Researcher: The target is a MarR family protein from Pseudomonadota: MPGIAEYLLGQTRSRVLAALLLHPEKALHVRELARLTGASAGSLHRELRGLSDAGLLLRSEVGRQVHYQANTQSPVFNDLAGLLRKTAGVARTA

The starting nanobody, numbered sequentially along its chain, is: QVQLVETGGGSVQAGDSLTLSCAASERISSFNIVGWYRQVPGKEREPVAALFVSGGSANYADSVEGRFTISRDNAKNTMYLRMSSLKPEDTAVYYCAAWRFALGGRMVRYWGQGTQVTVSS

Predicted structure:
């Protein structure tokens, strides 16, 4: 049964946001995010670019490598991280 | 108004080291990402190094990895590019850059004026 965050946000988006917002000091390469989320490359690139354009993620491209990090200055960062933290715990115990 | 000023460029010989400095008009911590680009005449400006200010994760172009190091000194509002084992192909104008999230949800990028690095064989 999908957790609350997965139901509300979709599986890929909830996994991307959890990987980055719950570890906001880490910058992750797109290949690592693909491994962590299980998403297809095209779907993941579109998702990550959209979240970056919305100001939830920071994006850096150097050479052929693209990295993402949570934008802790987003007005909704604390609320969204809190949601993900609570629903990850709920999903684990359910 | 954000200003970035590069210094430390010059002429050196292959194998030498050189450190570029970029003084910012604001604290480095006010930016989300800082970095260095370079441009050879007739080519597009290309990224060389970038640093996520939070957490300190740094990334480098394949051609400079292992030879160049980006860093910063928050107390001096300055970022650095330490370049070692310089090669003639590193000859370029080097620009520092900084990014931050601005109103309207977009990353805004600021550029310095550039400093010339010339590496002779």
């Amino acid at each position: 049964m999908p957790g609350i965050a997965e139901y509300l946000l979709g599986q890929t988006r909830s996994r991307v946001l959890a990987a980055l917002l719950l570890h906001p000091e880490k910058a992750l390469h797109v290949r690592e995010l693909a491994r962590l989320t299980g998403a297809s490359a095209g779907s993941l690139h579109r998702e990550l670019r959209g979240l970056s354009d919305a100001g939830l993620l920071l994006r850096s491209e150097v050479g052929r490598q693209v990295h993402y990090q949570a934008n802790t200055q987003s007005p909704v960062f604390n609320d969204l991280a809190g949601l993900l933290r609570k629903t990850a715990g709920v999903a684990r115990t359910a | 108004q954000v200003q970035l000023v590069e210094t430390g460029g010059g002429s050196v010989q292959a194998g030498d080291s050189l450190t570029l400095s970029c003084a910012a008009s604001e604290r480095i911590s006010s930016f989300n990402i800082v970095g260095w680009y370079r441009q050879v005449p007739g080519k597009e400006r290309e990224p060389v190094a970038a640093l996520f200010v939070s957490g300190g994760s740094a990334n480098y172009a394949d051609s400079v990895e292992g030879r160049f190091t980006i860093s910063r000194d928050n107390a001096k509002n300055t970022m650095y590019l330490r370049m070692s084992s310089l090669k003639p192909e590193d000859t370029a104008v080097y620009y520092c850059a900084a990014w931050r999230f601005a109103l309207g949800g977009r990353m805004v990028r600021y550029w310095g004026q550039g400093t010339q690095v010339t590496v002779s064989s």

Modeller: Every structure and binding effect here comes from a computational model's judgement of the interface, not from measurement.

Researcher: What does Ser54Asp, in the binder's CDR2, do?

Modeller: The variant is predicted to bind more weakly. The backbone hydrogen bond to target Gln69 survives, so the contacts don't explain the drop. Possibly the new negative charge sits poorly near target Glu25.

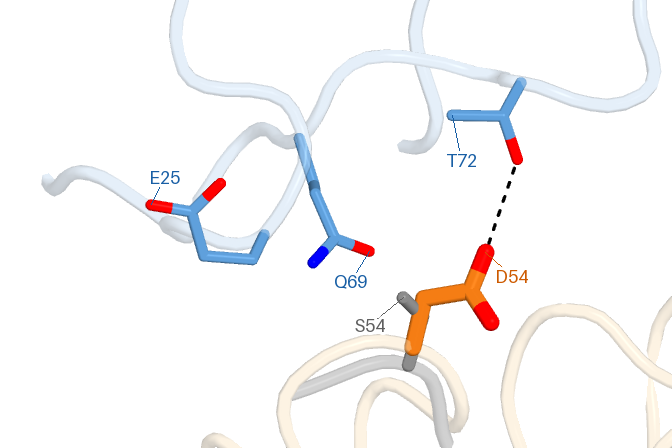
Ser54Asp, with the old side chain gray, the new one orange, and target Glu25, Gln69 and Thr72 blue. Dashes in these pictures mark polar contacts in a single prediction; the text goes by what most predictions agree on, which may be fewer bonds.

Researcher: And Phe101His with Gly105Trp, in CDR3?

Modeller: Predicted affinity is about the same, so neither is kept. Phe101 rests against target Gly55, which histidine only grazes, while Trp105 settles onto target Ala54 and Gly55. The loss and gain may cancel.

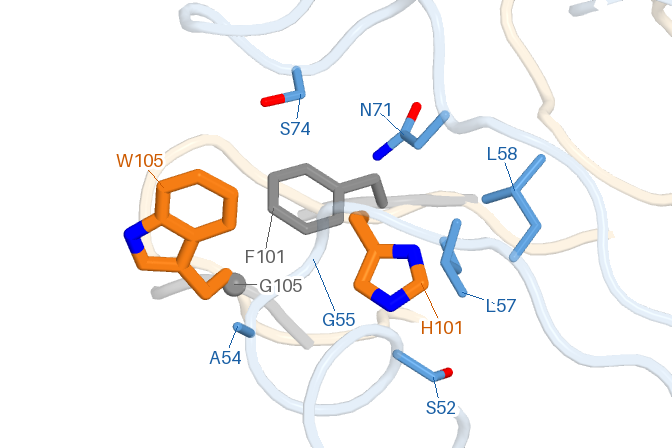
Phe101His and Gly105Trp, with target Ser52, Ala54, Gly55 and Asn71.

Researcher: What about Phe52Leu in CDR2?

Modeller: Predicted affinity is much lower. Phe52 lies across target Ala27, Leu58, Ser60, His67 and Gln69, and with leucine the binder cannot be placed reliably. This patch probably needs the broad, flat ring.

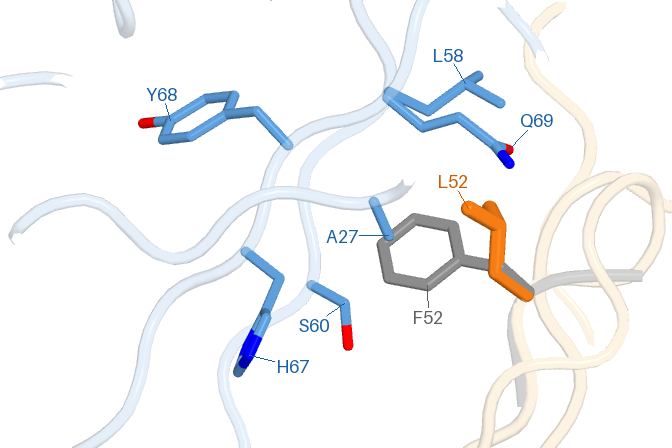
Phe52Leu laid onto the earlier design's pose, with target Ala27, Leu58, Ser60, His67 and Gln69.

Researcher: How does Gly55His, in the same loop, fare?

Modeller: It is predicted to bind far more weakly. The binder's glycine just brushes target Glu25, and histidine leaves the binding arrangement uncertain. The loop may need glycine's flexibility or small size.

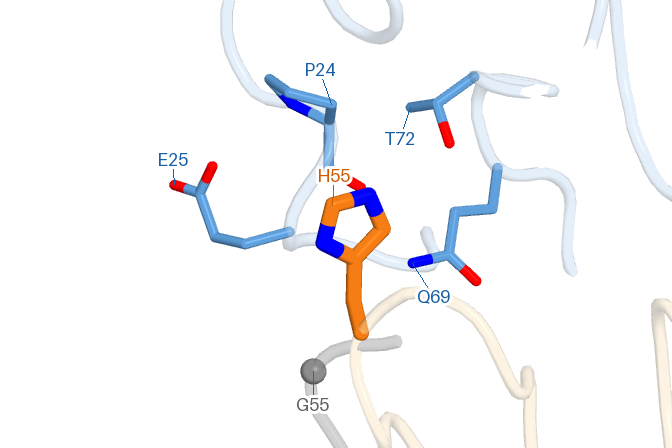
Gly55His, with target Pro24, Glu25, Gln69 and Thr72.

Researcher: Suppose Phe52Met comes with Ser54Thr?

Modeller: Predicted affinity falls sharply. Methionine reaches only Ser60 and Gln69 of the ring's target patch, although Thr54 keeps the backbone bond and binder Ile33 gains contact with target Leu58. Losing the ring is a plausible cause, but the mutations aren't separated.

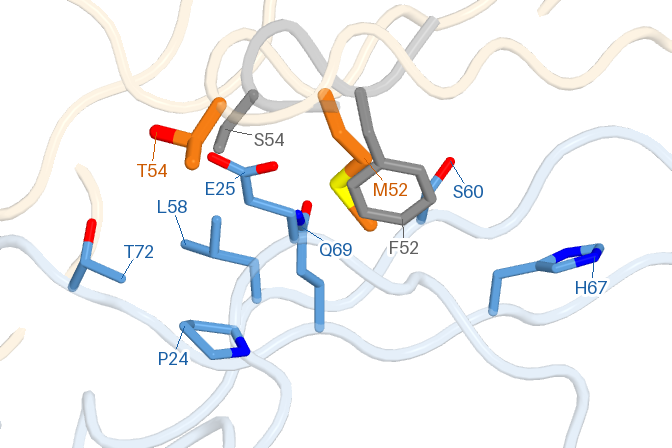
Phe52Met and Ser54Thr, with target Leu58, Ser60, His67 and Gln69.

Researcher: What happens with Ser54His?

Modeller: Weaker binding is predicted. Histidine retains the backbone bond to target Gln69 and adds packing and a hydrogen bond with target Gln73. However, the binder's framework Asp62 loses its salt bridge to target Arg64, so the local gain may come with a shift elsewhere.

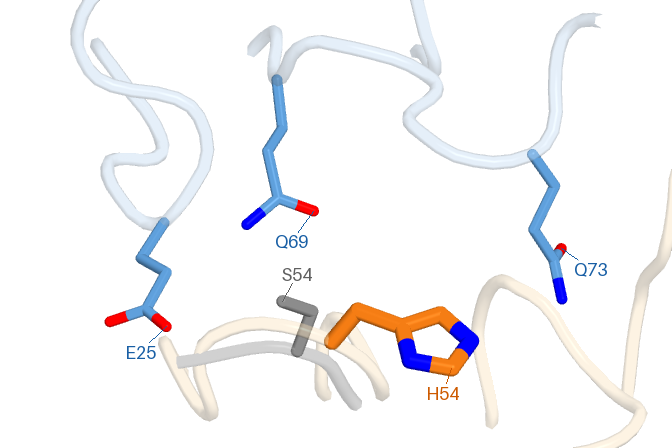
Ser54His, with target Glu25, Gln69 and Gln73.

Researcher: And Phe52Arg?

Modeller: That variant has far lower predicted affinity, with no dependable bound structure. A flexible, charged side chain seems a poor substitute for a ring spread over the target's strands.

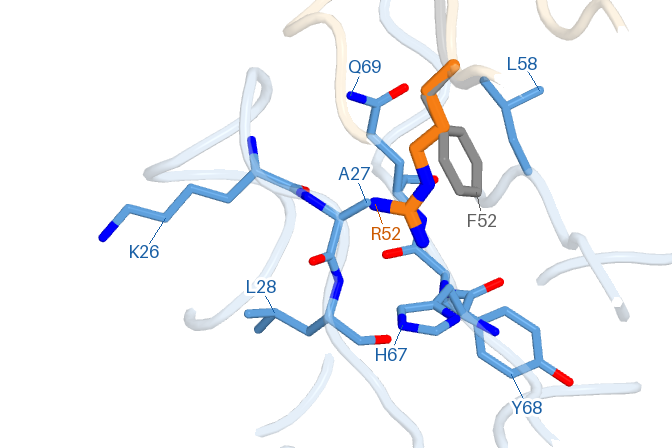
Phe52Arg laid onto the earlier design's pose, with target Ala27, Leu58, His67 and Gln69.

Researcher: What about Asn59Gln in CDR2 with Phe101Tyr?

Modeller: The pair is predicted to bind more tightly and becomes the working design. Asn59 touches only target His67. Glutamine, a carbon longer, keeps that hydrogen bond, adds others to target Ser60 and the backbones of Ser60 and Gln65, and lies against Ser60, Val62 and His67. Tyr101 trades target Gly55 for Leu58, and binder Asp62 loses its salt bridge. Glutamine's reach may explain the gain, though tyrosine could contribute.

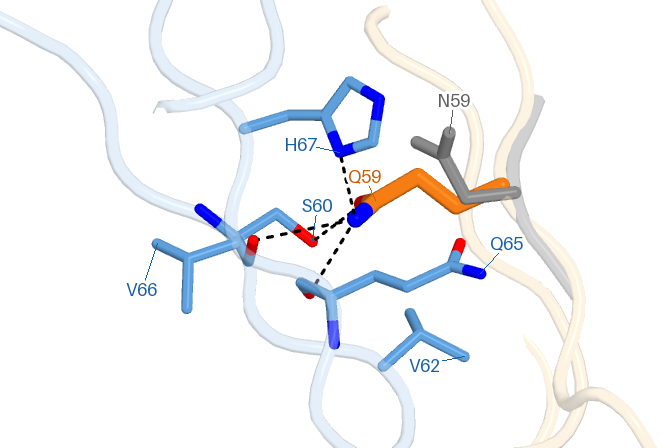
Asn59Gln, with target Ser60, Val62, Gln65 and His67.

Researcher: How does Ile33Leu in CDR1 do alongside Ser54Gly?

Modeller: Predicted affinity is much lower than the working design's. Leu33 sits more firmly against target Ser60, but binder Gln59 loses its hold on that residue, and Gly54 gives up the bond to target Gln69. New contacts from binder Asn32 to target Gln73 and binder Ala50 to target Val62 apparently don't compensate. Either mutation could be responsible.

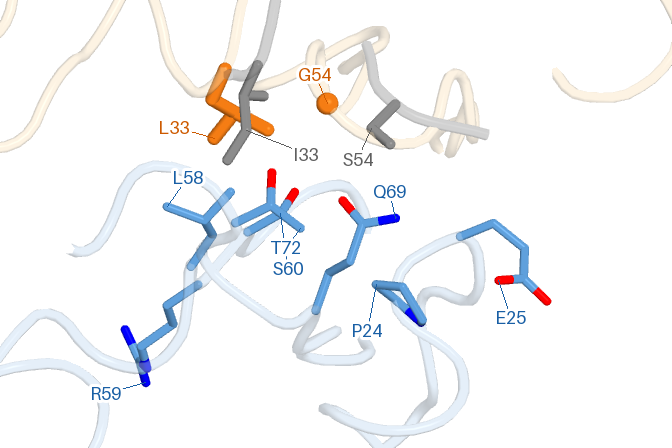
Ile33Leu and Ser54Gly, with target Leu58, Arg59, Ser60 and Gln69.

Researcher: And Ser54Leu?

Modeller: Predicted affinity is higher, and Leu54 joins the working design. It preserves the backbone bond to target Gln69 and adds packing against target Glu25, plausibly on the nonpolar stretch of that side chain.

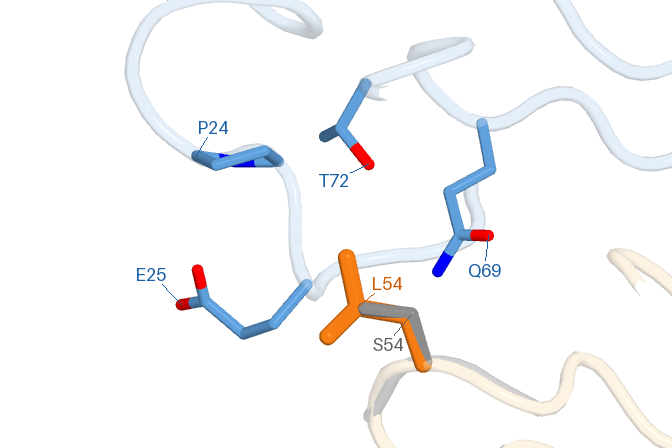
Ser54Leu, with target Pro24, Glu25 and Gln69.

Researcher: What follows from Leu54Trp with Gln59Asn?

Modeller: Binding is predicted to be much weaker. Tryptophan keeps the backbone bond but loses target Glu25, while asparagine retreats to target His67 alone. Both losses may matter, and extra bulk at 54 brings no extra packing here.

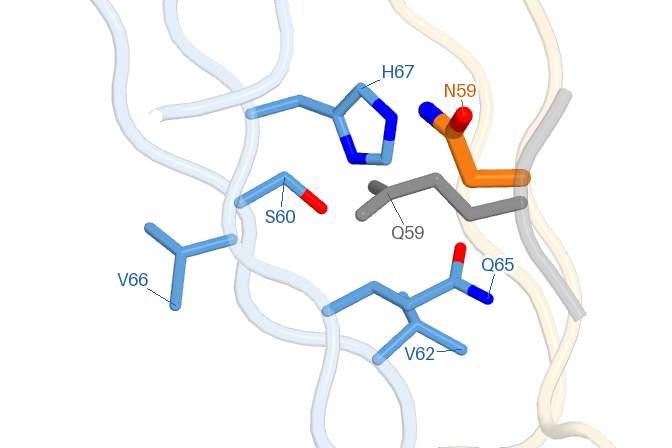
Gln59Asn, with target Ser60, Val62, Gln65 and His67.

Researcher: What does Phe52Ile do?

Modeller: It lowers predicted affinity greatly, and no trustworthy complex emerges. As with leucine, being hydrophobic seems insufficient, since a branched side chain cannot reproduce the ring's flat face.

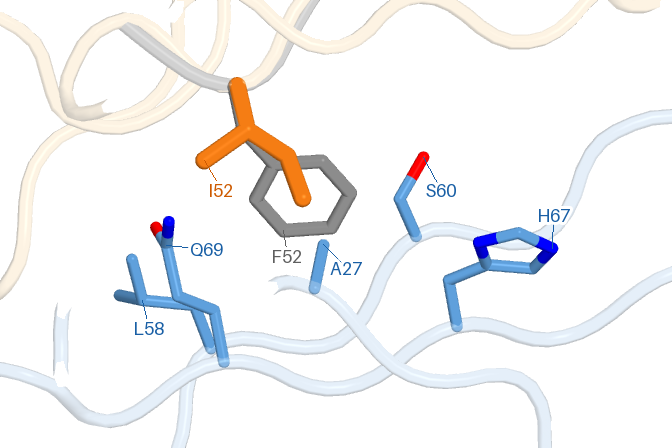
Phe52Ile laid onto the earlier design's pose, with target Ala27, Leu58, Ser60, His67 and Gln69.

Researcher: How about Met107Leu in CDR3?

Modeller: Predicted binding is essentially unchanged, and methionine stays. Leucine loses the contact with target Leu58, while binder Tyr101 gains a hydrogen bond to target Ser52. Either these balance or neither matters much.

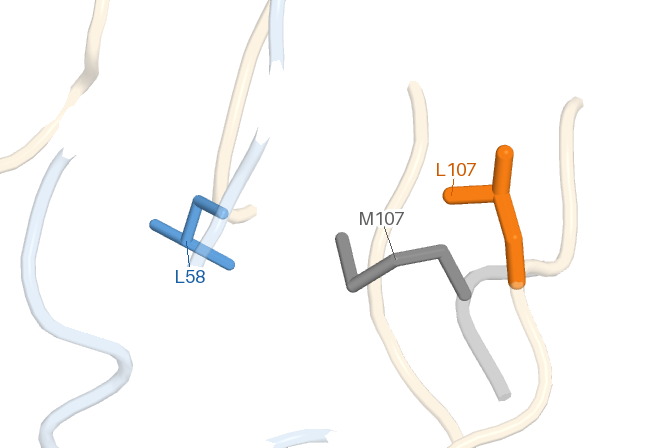
Met107Leu, with target Leu58.

Researcher: And Asn32Lys in CDR1 with Ser57Thr in CDR2?

Modeller: The variant is predicted to bind about as tightly, so it isn't adopted. Lysine keeps target Leu58 and also reaches Gln73, while threonine turns a glancing touch on target Ala27 into packing. Added contacts alone don't guarantee a gain.

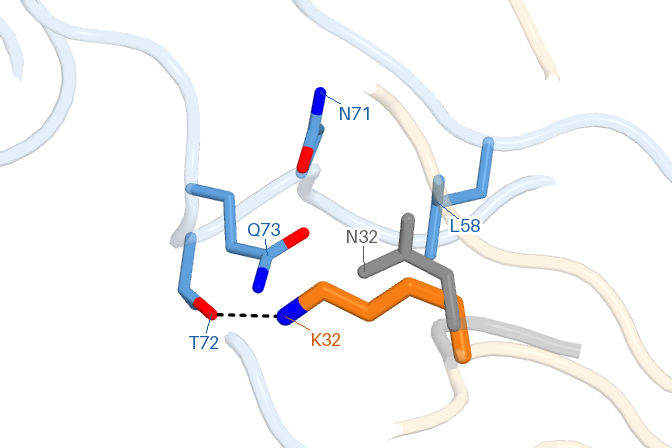
Asn32Lys, with target Leu58 and Gln73.

Researcher: What about Leu54Gly with Ser57Ala?

Modeller: Much lower affinity is predicted. Gly54 only skims target Glu25 and Gln69, Ala57 makes no lasting contact, and binder Gln59 loses its bonds to the backbones of target Ser60 and Gln65. Trimming both side chains may loosen the whole loop's fit.

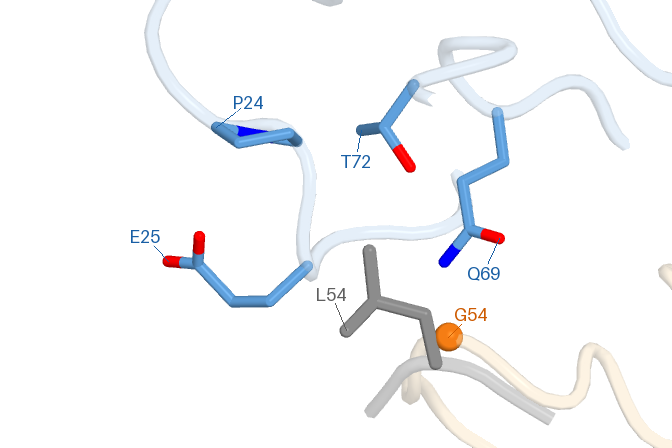
Leu54Gly, with target Pro24, Glu25 and Gln69.

Researcher: How does Ser57Thr fare with Arg100Val in CDR3?

Modeller: This variant is predicted to bind more tightly, and both mutations enter the working design. Threonine's extra methyl group may explain its closer fit against target Ala27. Neither arginine nor valine at 100 touches the target consistently, so any effect there is presumably indirect. Thr57 makes the same contact alongside Lys32 without a gain, so the contacts don't settle the credit.

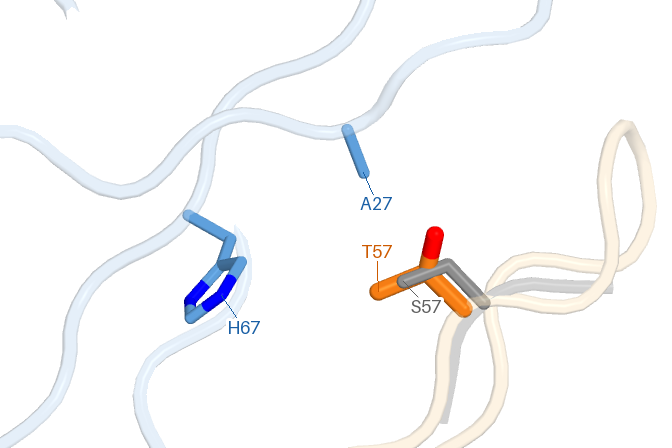
Ser57Thr, with target Ala27 and His67.

Researcher: And Gln59Asn with Tyr101Leu?

Modeller: Predicted affinity is lower, so the working design stands. Asparagine keeps target Val62 and His67 but loses Ser60. Leu101 leans on target Gln73, which tyrosine only brushes in this design, and binder Phe52 regains target Leu58. The result fits a need for glutamine's reach, though it isn't isolated.

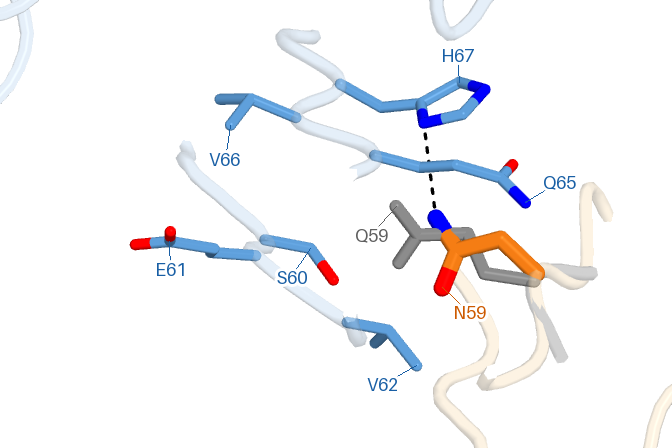
Gln59Asn, with target Ser60, Val62 and His67.

Researcher: Which design is best overall?

Modeller: The one carrying Ser54Leu, Ser57Thr, Asn59Gln, Arg100Val and Phe101Tyr. It is predicted to bind far more tightly than the start, with a confidently modelled interface: QVQLVETGGGSVQAGDSLTLSCAASERISSFNIVGWYRQVPGKEREPVAALFVLGGTAQYADSVEGRFTISRDNAKNTMYLRMSSLKPEDTAVYYCAAWVYALGGRMVRYWGQGTQVTVSS

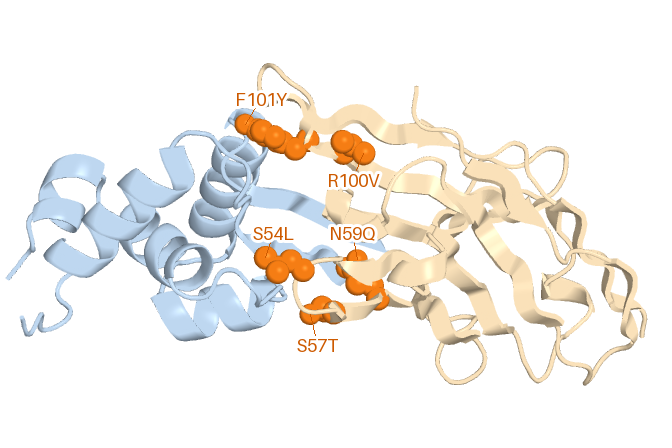
The final complex, with the target pale blue, the binder pale orange, and side chains that differ from the start as orange spheres.

Researcher: What does this target want from a binder?

Modeller: The predictions favor an interface carried by CDR2. At binder position 52 they favor phenylalanine, covering target Ala27, Ser60, His67 and Gln69. At 54 they favor leucine, a medium-sized nonpolar side chain against target Pro24 and Glu25, with the backbone bond to Gln69 intact. Gln59 offers a long polar side chain that hydrogen bonds to target Ser60 and His67, and Thr57 a small branched one against target Ala27, though both are supported only by paired mutations.

Around that core, binder Asn32 meets target Leu58 and Gln73, framework Pro47 rests on target Val62, and framework Asp62 again pairs with target Arg64. CDR3 appears more tolerant of change. The predictions argue against aliphatic or charged replacements for Phe52, aspartate or histidine at 54, and histidine at 55. Less directly, they also disfavor glycine or tryptophan at 54 and shortening Gln59.